Designing a minibinder for a Clan AA aspartic protease

The target is a Clan AA aspartic protease from Poribacteria bacterium.

Target sequence: MGIAYAAVKIKKFRDEAEPIELMMKVDSGSLMLTIPEWVQREFDFPLVRKERVRFADGRTAELDVVADVELEVCGRRGVFEALVLPGREYGLLGAVVMGVLDLILEPRELKLYPNPCSPEMPMTELE

Starting binder: EIKVEKLLQDGDDVVLQYDDGTEEVFPVNDPSLSAEEKYEAMVKLLKEYVKHSDDLEMKRAMVKHALHFARRQGLEIDEEVEEIYKELKKQ

Co-folded model of the target and the binder:
């Protein structure tokens, strides 16, 4: 079974530069948004921490986690942390982005849609 | 005419599946290919997708991906890809 692609717009939060448009893979089995290293080089997102990760093949690595990643997909927008993956051409939309933006992967077309039963709502912390 | 029904990754390939049940395969992620060969596959994919899809957002993302790849790999970008990019930016 194949992995779906989504078109996204990405930019640095509160930067006035135009967002860039790029393809990302939809992977509901992954938790965190990931971006390829070449995207990090384009935007220089601020480093938050390093995180040791274990890949499915058992290999481990220490990867950067960056903040201020503003992402728009399916007309819905949010600001996220992202794991930076070297050696990849495409980033991954994981469960956090899909959940926060309330997106559904339509299985017949392998296409990402906003949940039709959810009105758009801002995501804010209560004071 | 035929339209793209699905755009997906299958292993090292990007696959276009059309509404008439046929498909085309583009080895854009094949690690045995040179950067130039991968770019050629990306350009072929882009041309077919532009021709057979109405998804403007994905068309723009696809051309941008191909351009970024070529730039990072030091490859020449031909006039046709630049024309596709310019046309897609107009809407």
């Amino acid at each position: 079974m194949g992995i779906a692609y989504a078109a996204v717009k990405i930019k640095k939060f509160r930067d006035e530069a135009e967002p860039i448009e790029l393809m990302m893979k939809v992977d509901s089995g992954s938790l965190m948004l990931t971006i390829p290293e070449w995207v990090q080089r384009e935007f220089d997102f601020p480093l938050v921490r390093k995180e040791r990760v274990r890949f499915a093949d058992g290999r481990t690595a220490e990867l950067d986690v960056v903040a201020d990643v503003e992402l728009e997909v399916c007309g819905r927008r949010g600001v996220f942390e992202a794991l930076v993956l070297p050696g990849r051409e495409y980033g991954l939309l994981g469960a956090v982005v899909m959940g926060v933006l309330d997106l559904i992967l339509e299985p017949r077309e392998l296409k990402l849609y906003p949940n039709p039963c959810s009105p758009e709502m801002p995501m804010t912390e209560l004071e | 005419e035929i339209k793209v029904e699905k755009l997906l990754q299958d292993g090292d390939d990007v696959v276009l599946q059309y509404d008439d049940g046929t498909e085309e395969v583009f080895p854009v992620n094949d690690p045995s290919l040179s950067a130039e060969e991968k770019y050629e596959a990306m350009v072929k994919l882009l041309k077919e997708y532009v021709k057979h899809s109405d998804d403007l957002e994905m068309k723009r993302a696809m051309v941008k991906h191909a351009l970024h790849f070529a730039r990072r790999q030091g490859l020449e970008i031909d006039e046709e890809v630049e024309e596709i990019y310019k046309e897609l930016k107009k809407q």

All structures and binding effects here are predictions from computer models, not measurements.

1. Q: K64, in the binder's second helix, rests against target E21. Following K64R, how does predicted binding compare with the template, meaning the best design so far? A: It is better. The arginine contacts target I20 and hydrogen-bonds to the backbone of E21, which may help anchor the helix. This variant becomes the template.

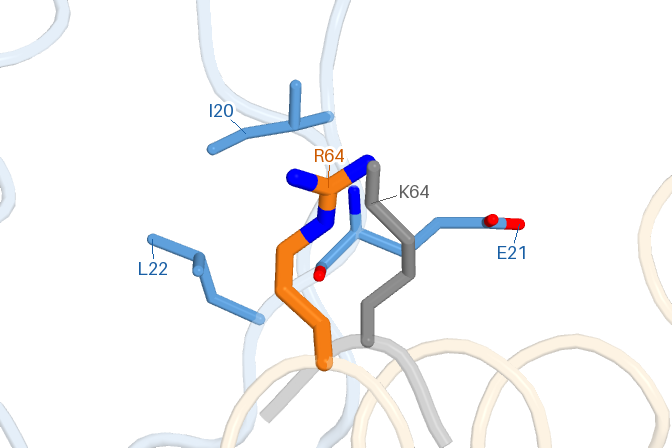
K64R near target I20, E21 and L22, with the old side chain gray, the new one orange and target residues blue. Only one of the repeated predictions is pictured each time, with dashes for its possible hydrogen bonds; only those that persist from model to model count as bonds in the text.

2. Q: Binder R64 holds those contacts, and H68, a turn along, leans on target W38. Is R64H with H68W a predicted improvement or regression? A: A large regression, so the template stays. The model cannot place the binder reliably, leaving the cause unclear.

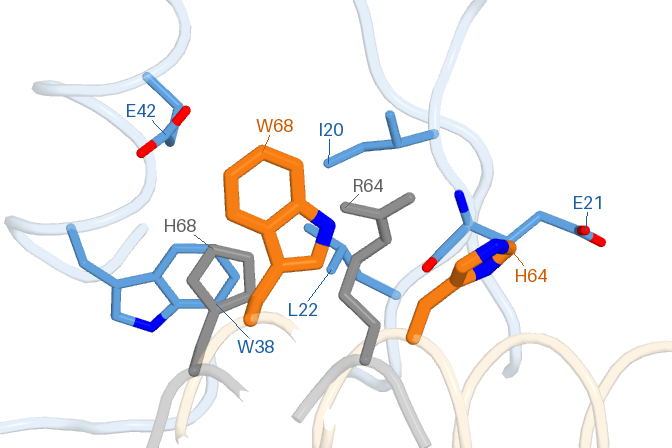
R64H and H68W near target I20, E21, L22, W38 and E42.

3. Q: Binder E57, in the second helix, forms a salt bridge with target K9 but lies near the like-charged E21. Evaluate the effect of E57R on predicted affinity. A: It decreases, and the replacement is dropped. Arginine pairs with target E72 but puts a positive charge beside K9, probably a poor trade.

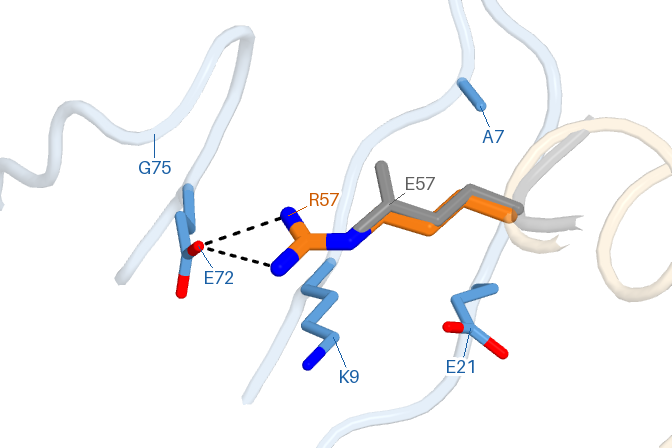
E57R near target K9, E21 and E72.

4. Q: Binder K6, in the first strand, touches target R108 and E109 and hydrogen-bonds to the R108 backbone. In the second helix, R72 pairs with target E89. What would you expect K6N with R72H to do to binding? A: Probably weaken it greatly, so neither is kept. N6 only grazes E109, H72 turns to target W38 and R41, and the binder shifts. Losing either original polar link could be responsible.

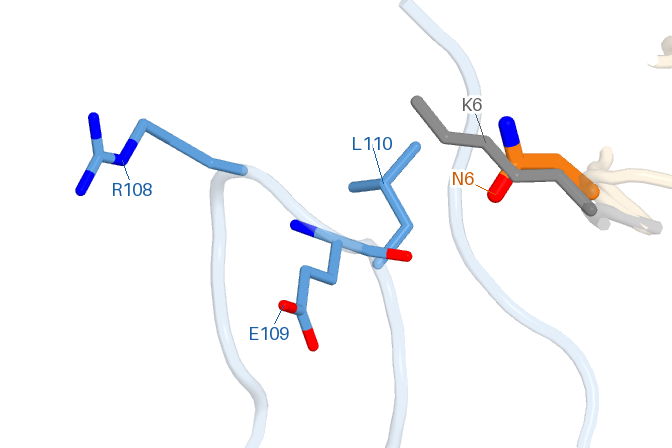
K6N near target R108, E109 and L110.

5. Q: Binder M62, in the second helix, sits against target M23. After M62F, how does modelled binding compare with the template? A: It is far worse, with no dependable placement, and methionine stays. A rigid ring may not fit where a flexible chain does.

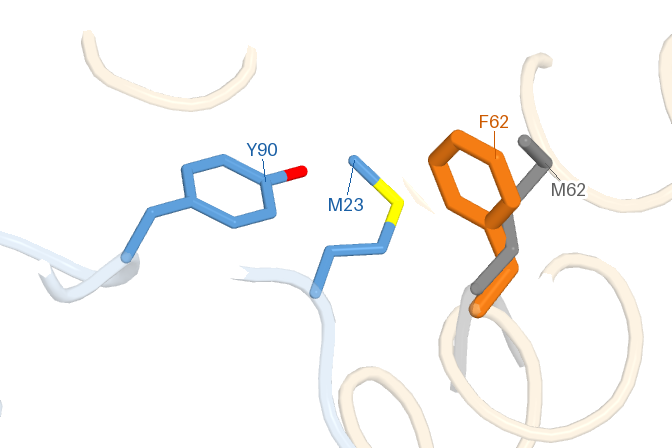
M62F near target M23 and Y90.

6. Q: Binder E5, in the first strand, lies near the like-charged target E109, while R72 pairs with target E89. Does E5R with R72G improve or worsen predicted binding? A: It worsens it greatly, and both are discarded. R5 finds no steady partner, and G72 only brushes target R41. Glycine forfeits the salt bridge and may also loosen the helix.

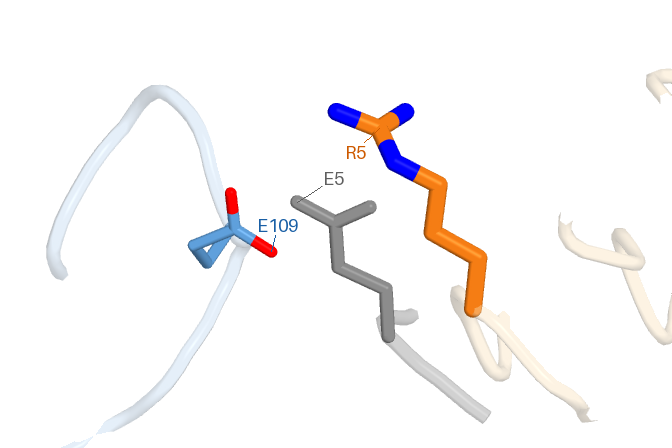
E5R near target E109.

7. Q: Binder E57 pairs with target K9, and its neighbor M58 lies across target Y5, A6, A7 and M23. How do E57Y and M58V affect computed affinity? A: It falls sharply, so the template stands. No trustworthy pose emerges. Valine may be too short to cover methionine's patch, though the tyrosine could also be at fault.

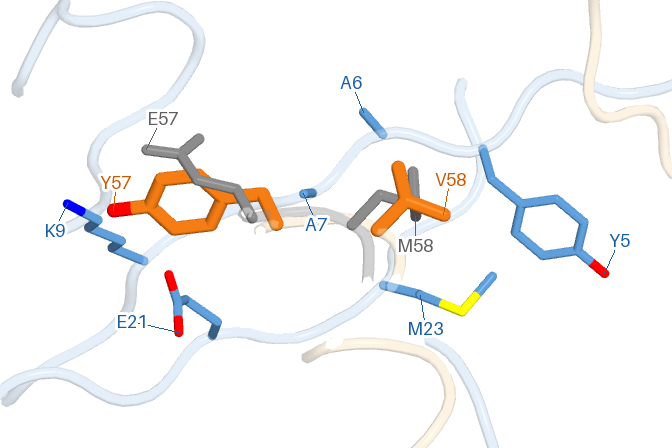
E57Y and M58V, laid onto the earlier design's pose, near target Y5, A6, A7, K9, E21 and M23.

8. Q: Binder L7, in the first strand, touches target Y5, R64 contacts target I20 and E21, and R72 pairs with target E89. What should we expect from L7Q, R64K and R72Q together? A: Probably much weaker binding, and none is retained. The binder docks differently: Q7 skims target R54 and A56, K64 pairs with E21, and Q72 reaches target W38 and E42. These contacts apparently cannot replace the original arrangement.

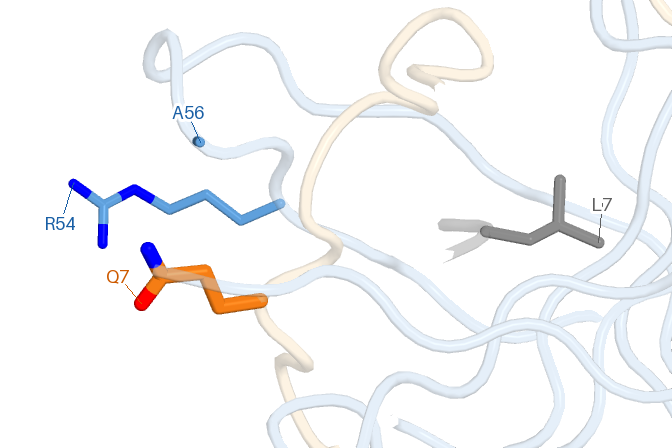
L7Q near target R54 and A56, with the old binder laid onto the new pose.

9. Q: Binder K6 lies along target R108 and E109, hydrogen-bonding to the R108 backbone. With K6M alone, how does predicted binding compare with the template? A: It is far worse, so lysine remains. Methionine touches target E109 and L110 but loses the hydrogen bond. That suggests lysine's charged tip matters, beyond its length.

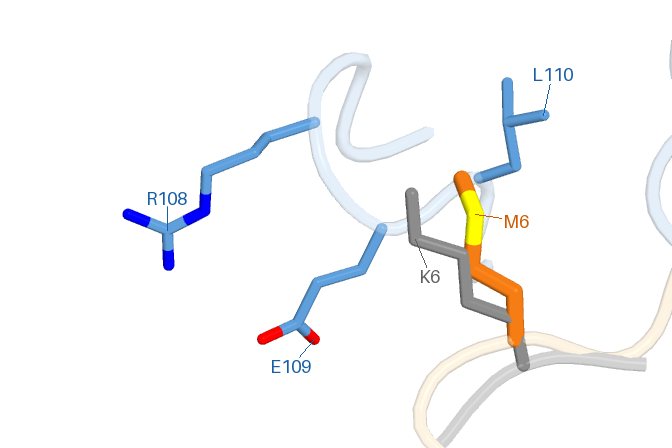
K6M near target R108, E109 and L110.

10. Q: In the binder's second helix, R60 pairs with target E21, and A61 nestles against E21, L22 and M23. Binder H65 touches target L22, M23, W38 and Y90 and hydrogen-bonds to the M23 and E89 backbones. Are R60Y, A61R and H65Y a predicted gain or loss? A: A large loss, and all are dropped. The pose becomes uncertain, plausibly because larger side chains crowd this closely fitted surface.

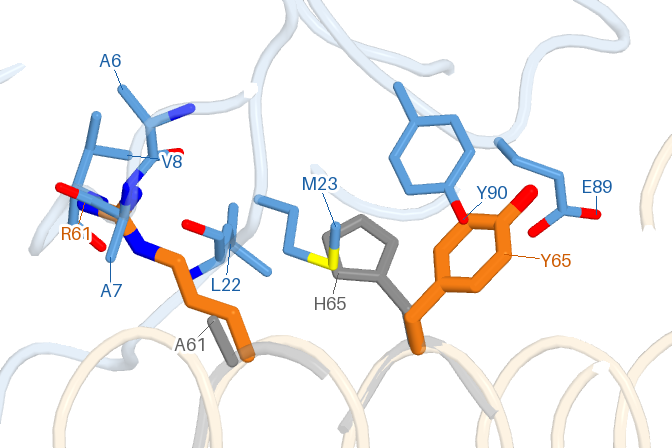
A61R and H65Y, laid onto the earlier design's pose, near target A7, L22, M23, E89 and Y90.

11. Q: Binder H68 leans on target W38. Evaluate the effect of H68K on modelled affinity. A: It drops steeply, and the template is unchanged. Lysine still touches W38 and adds a salt bridge with target E42, so its own contacts do not explain the result. A ring may simply suit this site better.

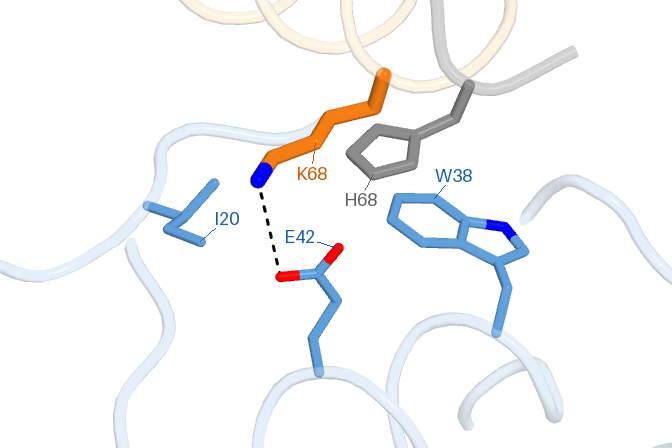
H68K near target I20, W38 and E42.

12. Q: Binder E57 sits between target K9 and E21. What, if anything, would you expect E57D to do to binding? A: Probably nothing, so it is not adopted. The shorter acid keeps both the salt bridge to K9 and the like charge near E21, which likely explains the tie.

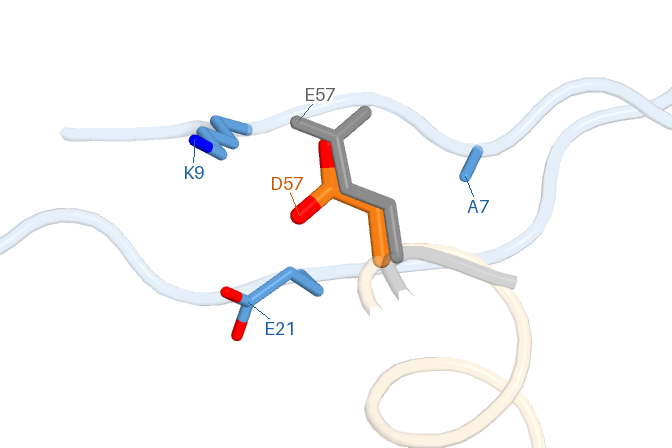
E57D near target A7, K9 and E21.

13. Q: Binder A61 and H65 both fit against target L22 and M23, with H65 also bonding to the target backbone. Following A61D and H65W, how does predicted binding compare? A: It is far worse than the template, which stays. The model settles on no convincing complex. An acid near target E21 and a bulky ring in histidine's place are both plausible causes.

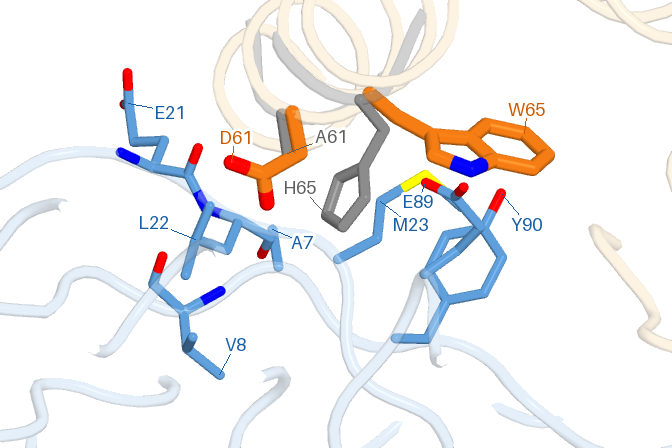
A61D and H65W, laid onto the earlier design's pose, near target E21, L22, M23, E89 and Y90.

14. Q: On the binder's first strand, L7 touches target Y5 and L8 touches target G2 and L110. Binder R72 pairs with target E89. Is combining L7F, L8I and R72A a computed improvement or regression? A: A large regression, and none carries forward. Alanine cannot form the salt bridge, but without a reliable pose the blame cannot be assigned.

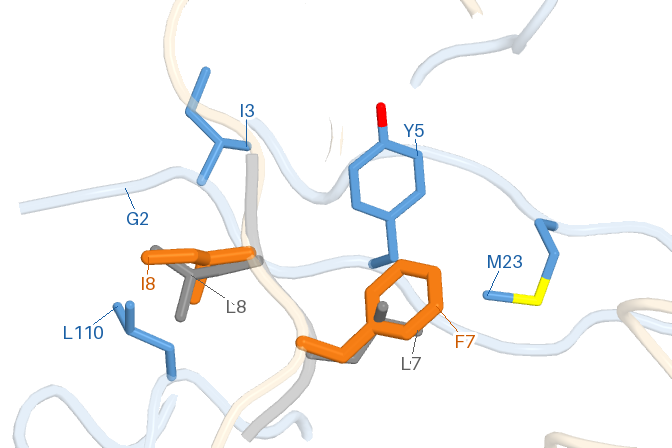
L7F and L8I near target G2, I3, Y5 and L110.

15. Q: Binder E57 and R60 form salt bridges with target K9 and E21, respectively. What do E57F and R60T do to predicted affinity? A: They lower it greatly and are discarded. The binder's placement is doubtful, perhaps because both charge pairs vanish at once.

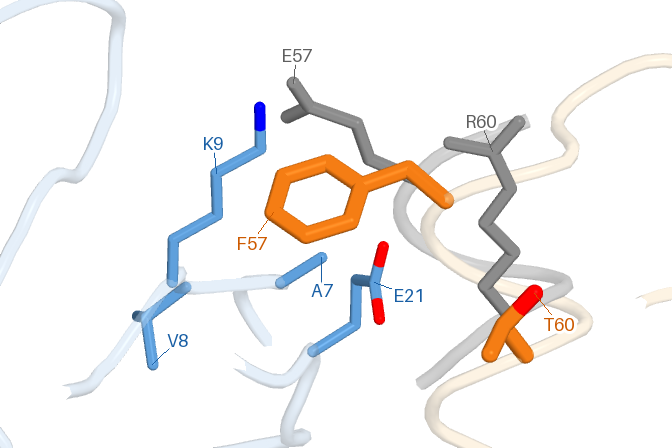
E57F and R60T near target A7, K9 and E21.

16. Q: Binder Q9, in the first strand, pairs backbone to backbone with target I3 and hydrogen-bonds to target Y5 and K25. Binder E57 lies between target K9 and E21. What would you expect of Q9A with E57S? A: Probably much stronger binding, making this the template. A9 keeps the I3 pairing and touches Y5 and K25, while binder L7 gains a backbone hydrogen bond with Y5. S57 hydrogen-bonds to E21, although binder R64 loses its bond there. Closer strand pairing and relief of charge repulsion could both contribute, but neither replacement is tested alone.

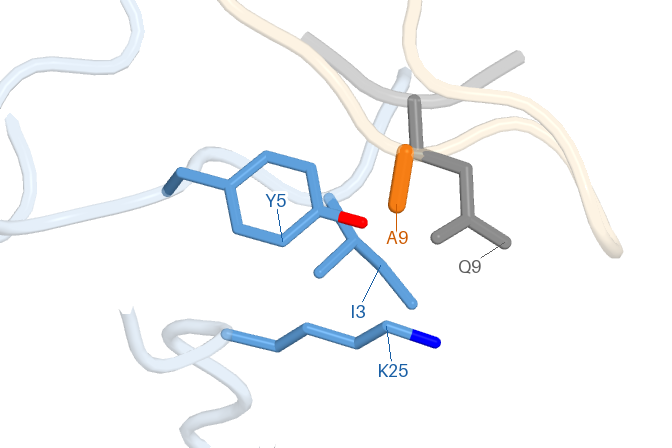
Q9A near target I3, Y5 and K25.

17. Q: Binder H68 now touches target W38 and hydrogen-bonds to E42. After H68F, how does modelled binding compare with the template? A: It is comparable, so the template stays. Phenylalanine spreads across target I20, L22, W38 and E42, and the added hydrophobic contact may just offset the lost hydrogen bond.

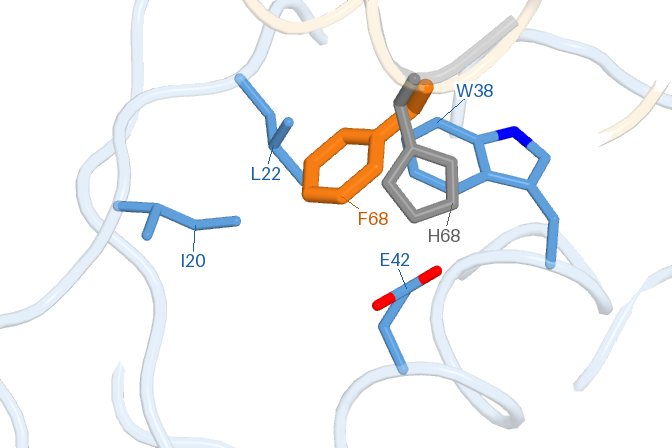
H68F near target I20, L22, W38 and E42.

18. Q: Binder L8 now contacts target A4 and L110, R64 touches target I20, and H68 meets target W38 and E42. Are L8F, R64N and H68F together a predicted improvement or regression? A: An improvement, and all are kept. F8 lies against target G2 and L110, N64 restores the hydrogen bond to the target's E21 backbone, and F68 again reaches I20 and L22. Since H68F alone is neutral, the gain probably involves one or both of its companions.

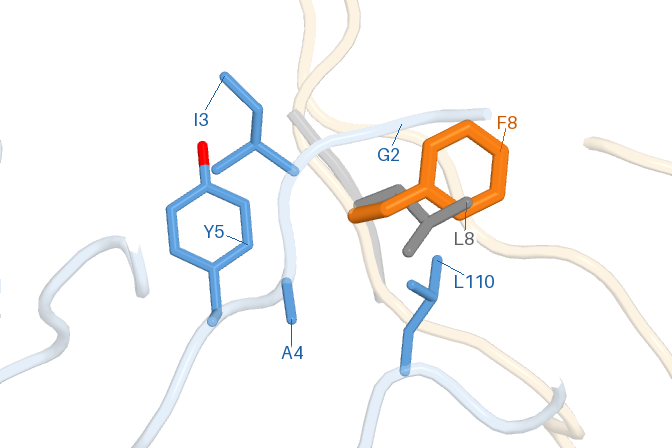
L8F near target G2, A4 and L110.

This last variant is the best overall. It carries L8F, Q9A, E57S, R64N and H68F, has a confidently modelled interface, and is predicted to bind far better than the starting design.

Final binder: EIKVEKLFADGDDVVLQYDDGTEEVFPVNDPSLSAEEKYEAMVKLLKEYVKHSDDLSMKRAMVNHALFFARRQGLEIDEEVEEIYKELKKQ

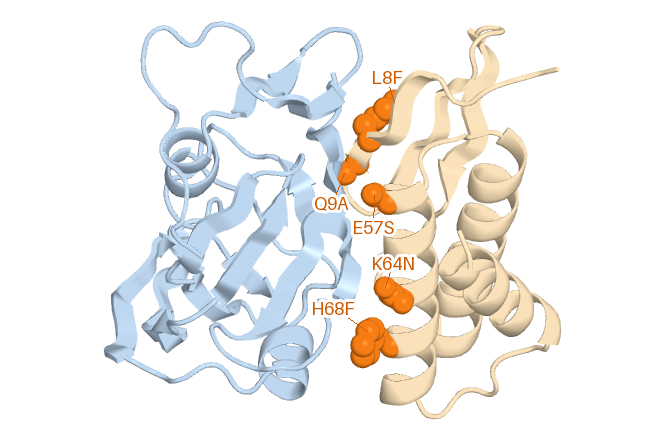
The final complex, with the target pale blue, the binder pale orange and side chains that differ from the start as orange spheres.

What does this target want? Along the binder's first strand, the predictions favor lysine at 6 to reach the target's R108 backbone and hydrophobic residues at 7 and 8 against target Y5 and L110. A small residue at 9 accompanies the best results, with its backbone paired to target I3.

On the second helix, they favor keeping M58, A61, M62 and H65 around target M23. The best design meets target E21 with serine at 57, arginine at 60 and a hydrogen-bond donor at 64. Position 68 accepts histidine or phenylalanine beside target W38, and binder R71 and R72 pair with target E42 and E89.

The predictions argue against methionine at 6, arginine at 57, phenylalanine at 62 and lysine at 68, each tested alone. Enlarging binder A61 and H65 or replacing R72 also looks risky, though that evidence comes only from combined replacements.